Researcher: The residue that stands out at this site is a glutamate, a negative charge on a helical face rich in methionine and leucine. The target is a DUF721 domain-containing protein from a Saprospirales bacterium, possibly just one domain of it, and the binder is a nanobody.

Target sequence: MMFKKSNEQKLGDILKQFSSKRKIKPGYDQYRVKKWWHENMGGMINEQTSGIYLKHKALYISVSSASLRSELNMSRDALREKINRELDGEVVEKIIVR

Starting nanobody: QVQLVESGGGLVQPGGSLRLSCAASGFTDYIYQMAWFRQAPGKEREGVSWLRNFLDRTTYVDSVKDRFTISRHNANNTVYLQMNMLKPEDTAIYYCAALLGVRPSYRPEDYNYWGQGTQVTVSS

A model of the two together, with the target as the first chain:
Amino acid sequence: MMFKKSNEQKLGDILKQFSSKRKIKPGYDQYRVKKWWHENMGGMINEQTSGIYLKHKALYISVSSASLRSELNMSRDALREKINRELDGEVVEKIIVR
Amino acid sequence: QVQLVESGGGLVQPGGSLRLSCAASGFTDYIYQMAWFRQAPGKEREGVSWLRNFLDRTTYVDSVKDRFTISRHNANNTVYLQMNMLKPEDTAIYYCAALLGVRPSYRPEDYNYWGQGTQVTVSS
Repeated sequence: MMFKKSNEQKLGDILKQFSSKRKIKPGYDQYRVKKWWHENMGGMINEQTSGIYLKHKALYISVSSASLRSELNMSRDALREKINRELDGEVVEKIIVR
Repeated sequence: QVQLVESGGGLVQPGGSLRLSCAASGFTDYIYQMAWFRQAPGKEREGVSWLRNFLDRTTYVDSVKDRFTISRHNANNTVYLQMNMLKPEDTAIYYCAALLGVRPSYRPEDYNYWGQGTQVTVSS
């Protein structure tokens, strides 16, 4: 048996979440993604990462290794899904590797 | 030059536990996978466990599944192999290895860097 909220409660919850998301500035999301990257990628990958930048929900990742760049390009969807799940939101819509 | 140094081997009784460590240093390129291999006297070197460095995907041979756990320390470049419920057939020299490139491999001949090995002996 699943508990279901009333339609009014579900709409209210959605509007609160949207309002909270609206109050979260782009700089805060960029800070959270950069922090997540540093904590989750380990020493080698961080040493090979020259830039992490989030603009308009596009995450730009700059790396110094061609092999790492190729790995990231092959894994963009898995990476996006993991970041959004762990940051509890639709923080990243697409990933661009440079 | 990448260097891999294993430690943590020893003599244990059946049912015992050991934790192996592999300290990695000297990176000049991306390491796709870290792995543990083992070689018993008179046998071919065989894979034990593999760790993909991106997103920490782990793989095990069936004979060690649910007994061994591969992991890494986020703050440094050390890979671990926690070995529980050890059996005499686990007796071997254990080797840490590193794979360059962008594709997985589970075969020892494809691995680019190797440690010198650490002995694990399981005997009553």

How do they meet?

Modeller: Every structure and outcome here is a computed prediction, with no assay behind it. Numbering runs sequentially along each chain, not by an antibody scheme. The glutamate is target Glu71, which forms a salt bridge with binder Arg52. The nanobody's CDR1 loop lies over target Met44, CDR2 reaches toward Leu72 and Lys82, and CDR3 touches Ser67.

Researcher: What does p.Asn53Leu/p.Phe54Leu do in CDR2?

Modeller: It is predicted to bind more tightly and becomes the current lead. Leu53 rests against target Met44, as the asparagine does. Leu54 keeps Met41, Glu71 and Leu72 but gives up Ile45, Ser75 and Leu79, while binder Leu55 gains Ala78 and Leu79. The loop may settle better on this greasy surface, though neither swap can be credited alone.

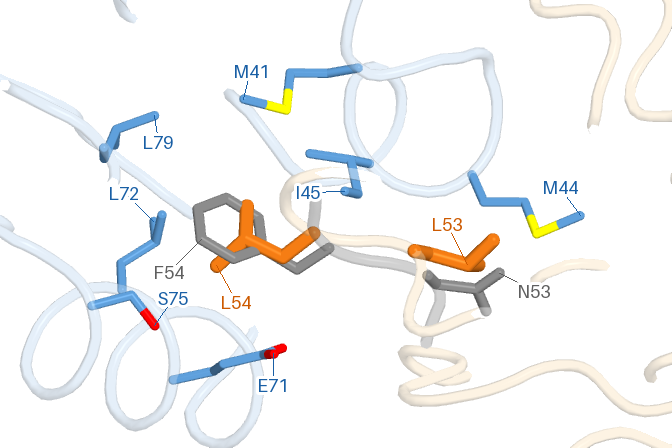
The p.Asn53Leu/p.Phe54Leu swaps near target Met41, Met44, Glu71 and Leu72, with old side chains gray, new ones orange and target residues blue. These views use one predicted model apiece and draw its polar contacts as dashes; the text counts only contacts that most of the models share.

Researcher: And p.Phe27Thr/p.Tyr32Phe in CDR1?

Modeller: Predicted binding is far weaker. Phe32 still meets target Glu71, but Thr27 lacks the phenylalanine's contact with Met44. The pose shifts, and binder Tyr30 leaves Ile45, Ser67 and Leu68 for Met44 and Glu47. Losing a ring against methionine is a plausible cause.

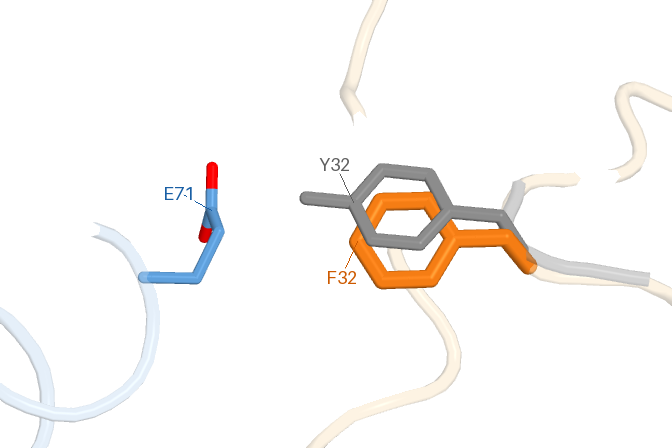
The p.Tyr32Phe swap beside target Glu71, with the old binder laid onto the new pose.

Researcher: What about p.Leu53Asp?

Modeller: This variant is expected to bind much more weakly. Leucine's nonpolar contact with target Met44 gives way to a carboxylate close to Glu71, and the like charges probably repel. Binder Tyr30 also loses its hydrogen bond to that glutamate.

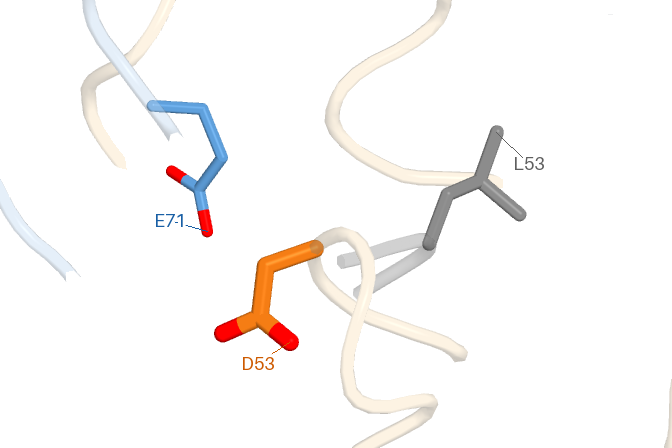
The p.Leu53Asp swap beside target Glu71, with the old binder laid onto the new pose.

Researcher: How does p.Tyr32Phe/p.Arg57Ile fare?

Modeller: It is predicted to bind more tightly, so both swaps join the current lead. Phe32 keeps the contact with target Glu71 without a hydroxyl. In CDR2, Arg57 only grazes Ala78 and Ile57 makes no lasting contact. Binder Tyr30 gains Met44, while Leu53 loosens from Met44 and Leu55 from Lys82. These contacts don't clearly explain the gain, but with Phe32 tolerated here, Thr27 looks the likelier culprit in the earlier pair.

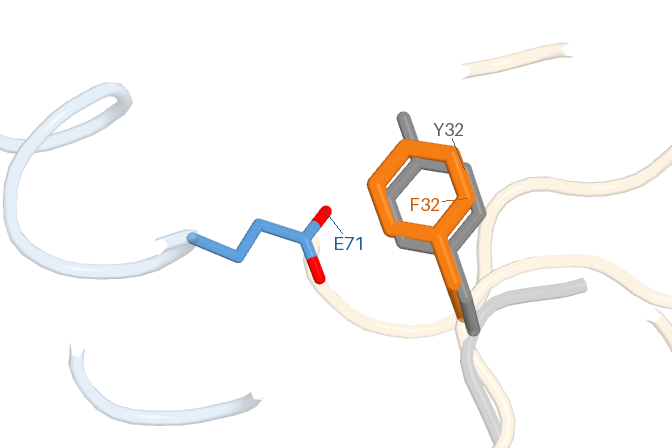
The p.Tyr32Phe swap next to target Glu71.

Researcher: What happens with p.Phe32Pro?

Modeller: The prediction is weaker binding. Proline hardly reaches target Glu71, which either aromatic ring covers, and it may constrain the CDR1 backbone. Framework residues Asn74 and Asn77 also lose hydrogen bonds to the target backbone at Glu39 and Gly43.

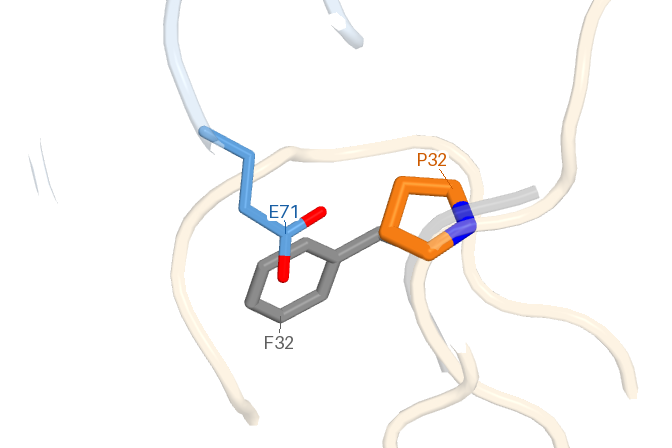
The p.Phe32Pro swap next to target Glu71.

Researcher: And p.Tyr30Arg/p.Phe32Asn?

Modeller: It is predicted to bind far more weakly, and the nanobody cannot be placed reliably. In the current lead, Tyr30 lies among target Met44, Ile45, Ser67 and Leu68 and hydrogen-bonds to Glu71. Removing both rings probably strips away much of CDR1's packing.

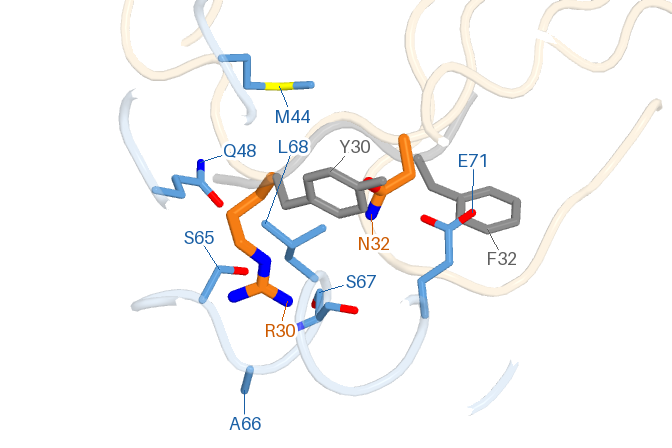
The p.Tyr30Arg/p.Phe32Asn swaps near target Met44, Leu68 and Glu71, laid onto the earlier design's pose.

Researcher: What about p.Tyr30Arg/p.Leu53Asn?

Modeller: Again, much weaker binding is predicted, with no dependable pose. Leu53 only brushes target Met44 and Ile45, and asparagine is the starting residue there, so suspicion falls on Arg30. A flexible, charged chain seems a poor substitute for a ring among hydrophobic residues.

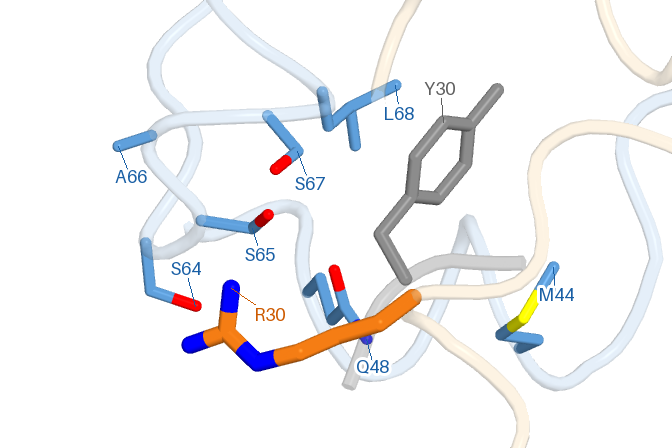
The p.Tyr30Arg swap near target Met44, Ser67 and Leu68, laid onto the earlier design's pose.

Researcher: How does p.Leu54Ile compare?

Modeller: It is expected to bind far more weakly. Ile54 keeps target Glu71 and Leu72 but trades Met41 for Ile45, and binder Tyr30 loses Met44. Isoleucine is as hydrophobic as leucine but branches nearer the backbone, so shape probably matters here.

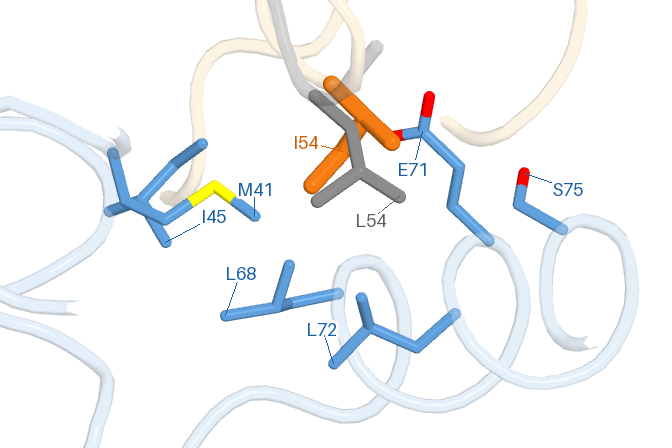
The p.Leu54Ile swap among target Met41, Ile45, Glu71 and Leu72.

Researcher: And p.Leu54Phe/p.Leu55Phe?

Modeller: Predicted binding becomes much weaker. Both rings keep the leucines' partners, with Phe54 adding target Leu79 and Phe55 adding Ser75 and Lys82. Elsewhere, though, binder Tyr30 loses Met44 and Asn74 loses Asn40. The extra bulk may unseat the rest of the interface.

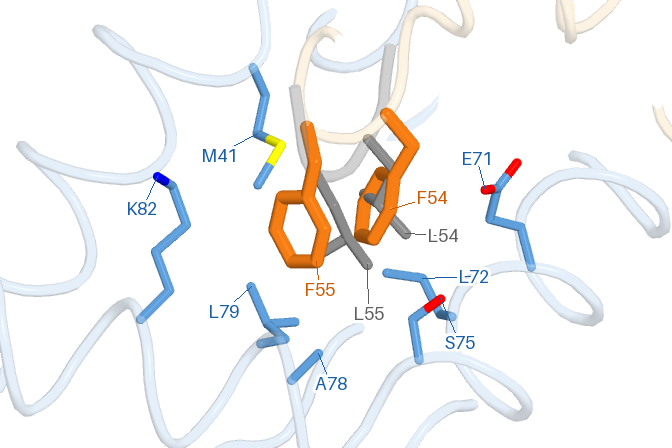
The p.Leu54Phe/p.Leu55Phe swaps near target Met41, Leu72, Ala78 and Leu79.

Researcher: What does p.Phe27Gly/p.Gly101Leu do?

Modeller: This pair is predicted to bind far more weakly. Gly27 has no side chain to lay against target Met44. In CDR3, Gly101 skims Ser67, whereas Leu101 finds no stable partner. Both variants lacking Phe27 fare badly, which suggests its ring matters, though each carries another swap.

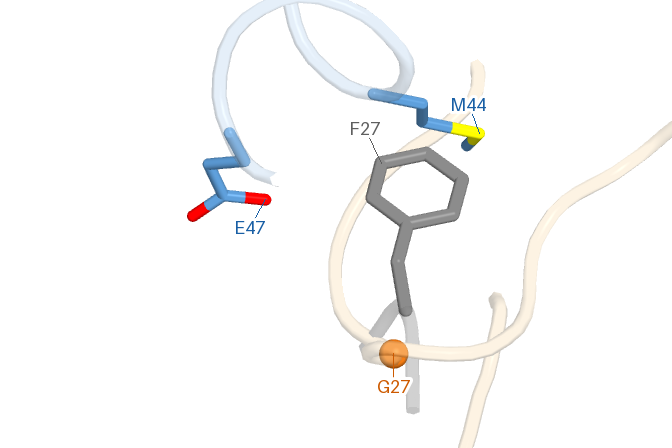
The p.Phe27Gly swap near target Met44 and Glu47.

Researcher: What about p.Tyr30Phe?

Modeller: It is modelled as binding more weakly. The ring stays against target Ile45, Ser67, Leu68 and Glu71, but the hydrogen bond to Glu71 and the Met44 contact disappear. Only the hydroxyl differs, so it appears to contribute, perhaps by holding the ring in position.

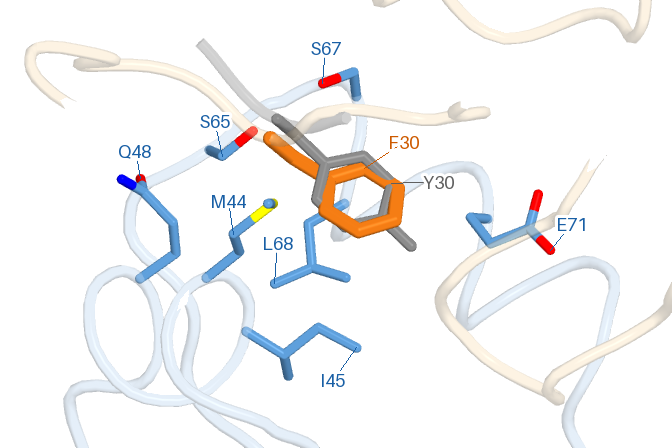
The p.Tyr30Phe swap among target Met44, Ile45, Leu68 and Glu71.

Researcher: And p.Tyr30Asp/p.Ile31Met?

Modeller: Far weaker binding is expected, and no trustworthy pose emerges. Aspartate removes the ring and could bring negative charge near target Glu71. Ile31 lies against Met44 in the current lead, but the effect of replacing it cannot be separated out.

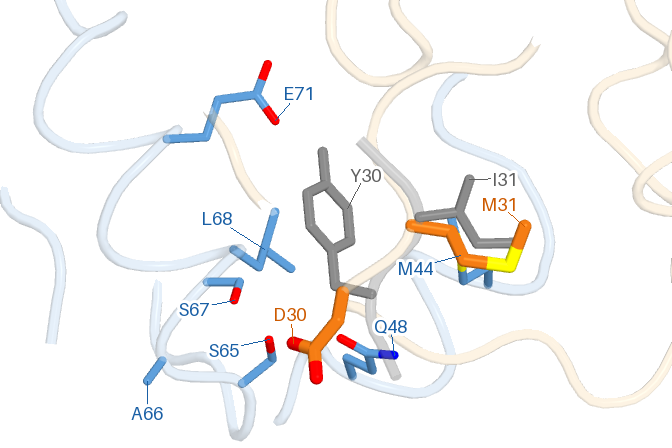
The p.Tyr30Asp/p.Ile31Met swaps near target Met44, Leu68 and Glu71, laid onto the earlier design's pose.

Researcher: How does p.Gly101Asp fare?

Modeller: It is predicted to bind more tightly and becomes the current lead. Asp101 has no persistent target contact, not even glycine's light touch on Ser67. Its neighbour Val102 gains target Glu71, while binder Tyr30 stops packing against that glutamate but keeps the hydrogen bond. The benefit may come indirectly, through CDR3's shape, but the contacts don't establish that.

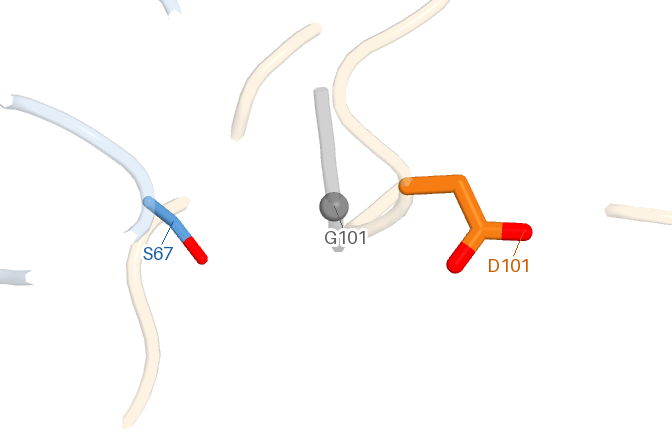
The p.Gly101Asp swap near target Ser67.

Researcher: What about p.Tyr30Arg/p.Leu54Asn?

Modeller: The variant is predicted to bind much more weakly. Arg30 holds on to none of the tyrosine's partners. Asn54 hydrogen-bonds to target Glu71 but abandons Met41, Ile45 and Leu72. The pose shifts, taking binder Phe27 and Ile31 off Met44. New polar bonds apparently cannot repay so much lost hydrophobic packing.

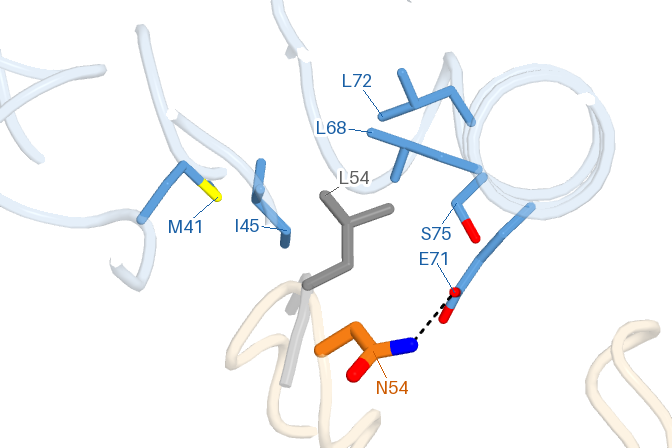
The p.Leu54Asn swap among target Met41, Ile45, Glu71 and Leu72.

Researcher: And p.Asp56Ser/p.Val102Asp?

Modeller: Here the prediction is far weaker binding. In CDR2, Ser56 loses the aspartate's faint contact with target Lys82. Asp102 keeps Ser67 and gains a hydrogen bond to Ser70, but loses valine's contacts with Glu71 and Met74. An acid may be unwelcome so near Glu71, although either swap could contribute.

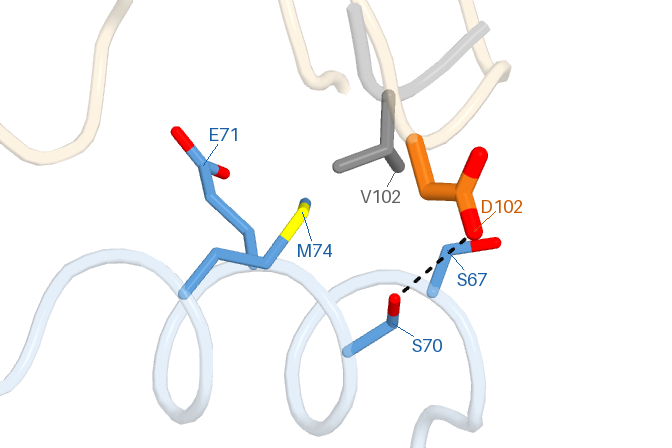
The p.Val102Asp swap near target Ser67, Ser70, Glu71 and Met74.

Researcher: What does p.Asp29Glu/p.Leu54Tyr do?

Modeller: It is expected to bind much more weakly, in a different pose. In CDR1, Asp29 skirts target Met44 and Gln48, whereas Glu29 meets Gly43. Tyr54 keeps Met41 and Ile45 but leaves Glu71 and Leu72 for Asn40 and Gly42. The large, polar-tipped ring may not fit where leucine sits.

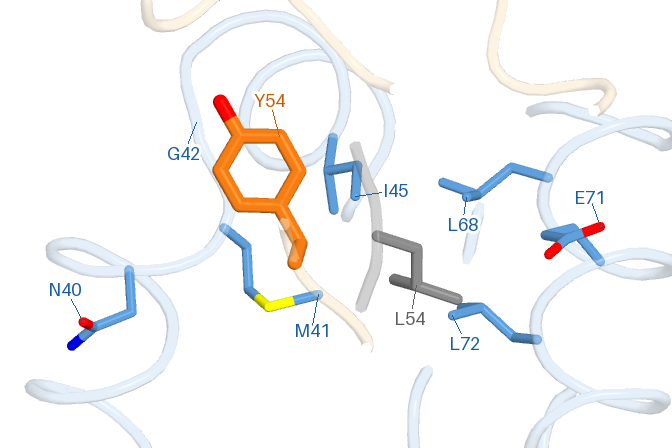
The p.Leu54Tyr swap near target Asn40, Met41, Gly42 and Ile45.

Researcher: How about p.Tyr30Arg/p.Leu55Ile?

Modeller: Predicted binding is far weaker, and the placement is too uncertain to read contacts from. Leu55 normally covers target Ala78 and Leu79. Every variant with Arg30 fares this badly, so the result says little about Ile55.

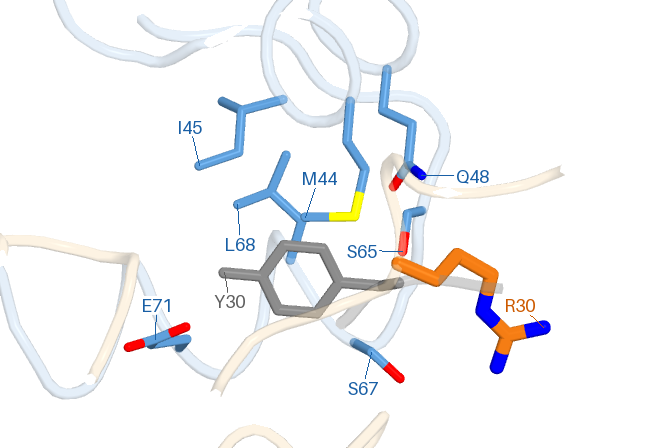
The p.Tyr30Arg swap near target Met44, Ile45, Leu68 and Glu71, laid onto the earlier design's pose.

Researcher: And p.Tyr30Ala/p.Leu54Pro?

Modeller: It is predicted to bind far more weakly, with no credible pose. Alanine is too short to span target Met44, Leu68 and Glu71 as tyrosine does. Proline probably leaves the space by Met41 and Leu72 underfilled and may distort CDR2.

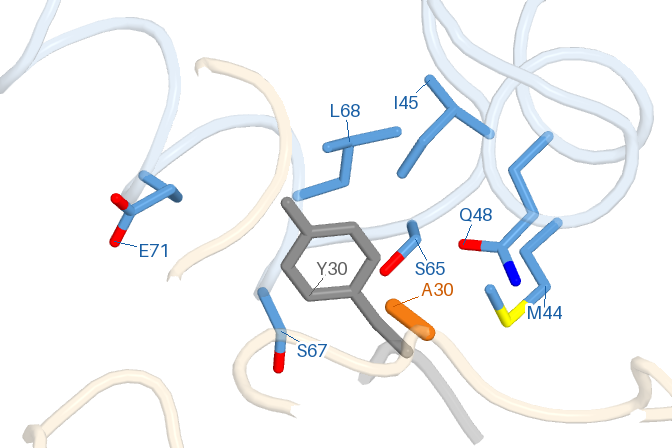
The p.Tyr30Ala swap among target Met44, Ile45, Leu68 and Glu71.

Researcher: Which design comes out best overall?

Modeller: The one carrying p.Tyr32Phe/p.Asn53Leu/p.Phe54Leu/p.Arg57Ile/p.Gly101Asp. It is predicted to bind far more tightly than the start, with a confidently modelled interface.

Final nanobody: QVQLVESGGGLVQPGGSLRLSCAASGFTDYIFQMAWFRQAPGKEREGVSWLRLLLDITTYVDSVKDRFTISRHNANNTVYLQMNMLKPEDTAIYYCAALLDVRPSYRPEDYNYWGQGTQVTVSS

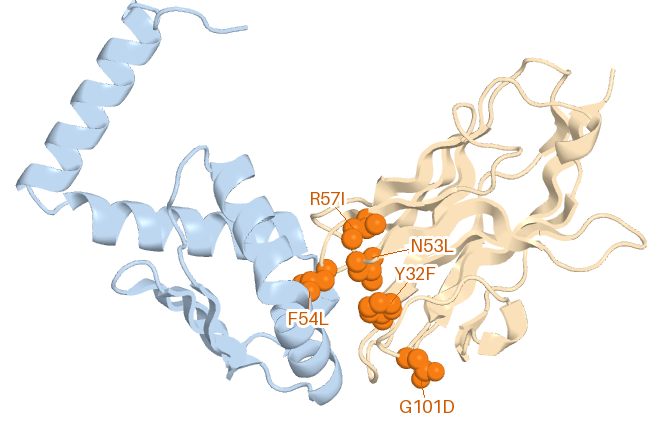
The whole final complex, with the target pale blue, the binder pale orange and side chains that differ from the start as orange spheres.

Researcher: What does this target want from a binder?

Modeller: The predictions favor well-fitted hydrophobic side chains on its helices, with polar partners for Glu71. Binder position 30 does best as tyrosine, its ring among target Met44, Ile45 and Leu68 and its hydroxyl bonded to Glu71. Position 54 does best as leucine, against Met41, Ile45 and Leu72.

Around them, the favored design has Phe27 and Ile31 on target Met44, Leu55 on Ala78 and Leu79, and Val102 on Ser67, Glu71 and Met74. Binder Phe32 covers Glu71 and Arg52 pairs with its charge, while framework Arg72, Asn74 and Asn77 hydrogen-bond to the target backbone at Asn40, Glu39 and Gly43. Aspartate is preferred over glycine at binder position 101, despite making no steady contact.

The predictions disfavor an acid at binder position 53, proline at 32, isoleucine at 54 and even the loss of Tyr30's hydroxyl. On the less certain evidence of paired swaps, they also disfavor small residues at 27, extra bulk at 54 and 55, and an acid at 102.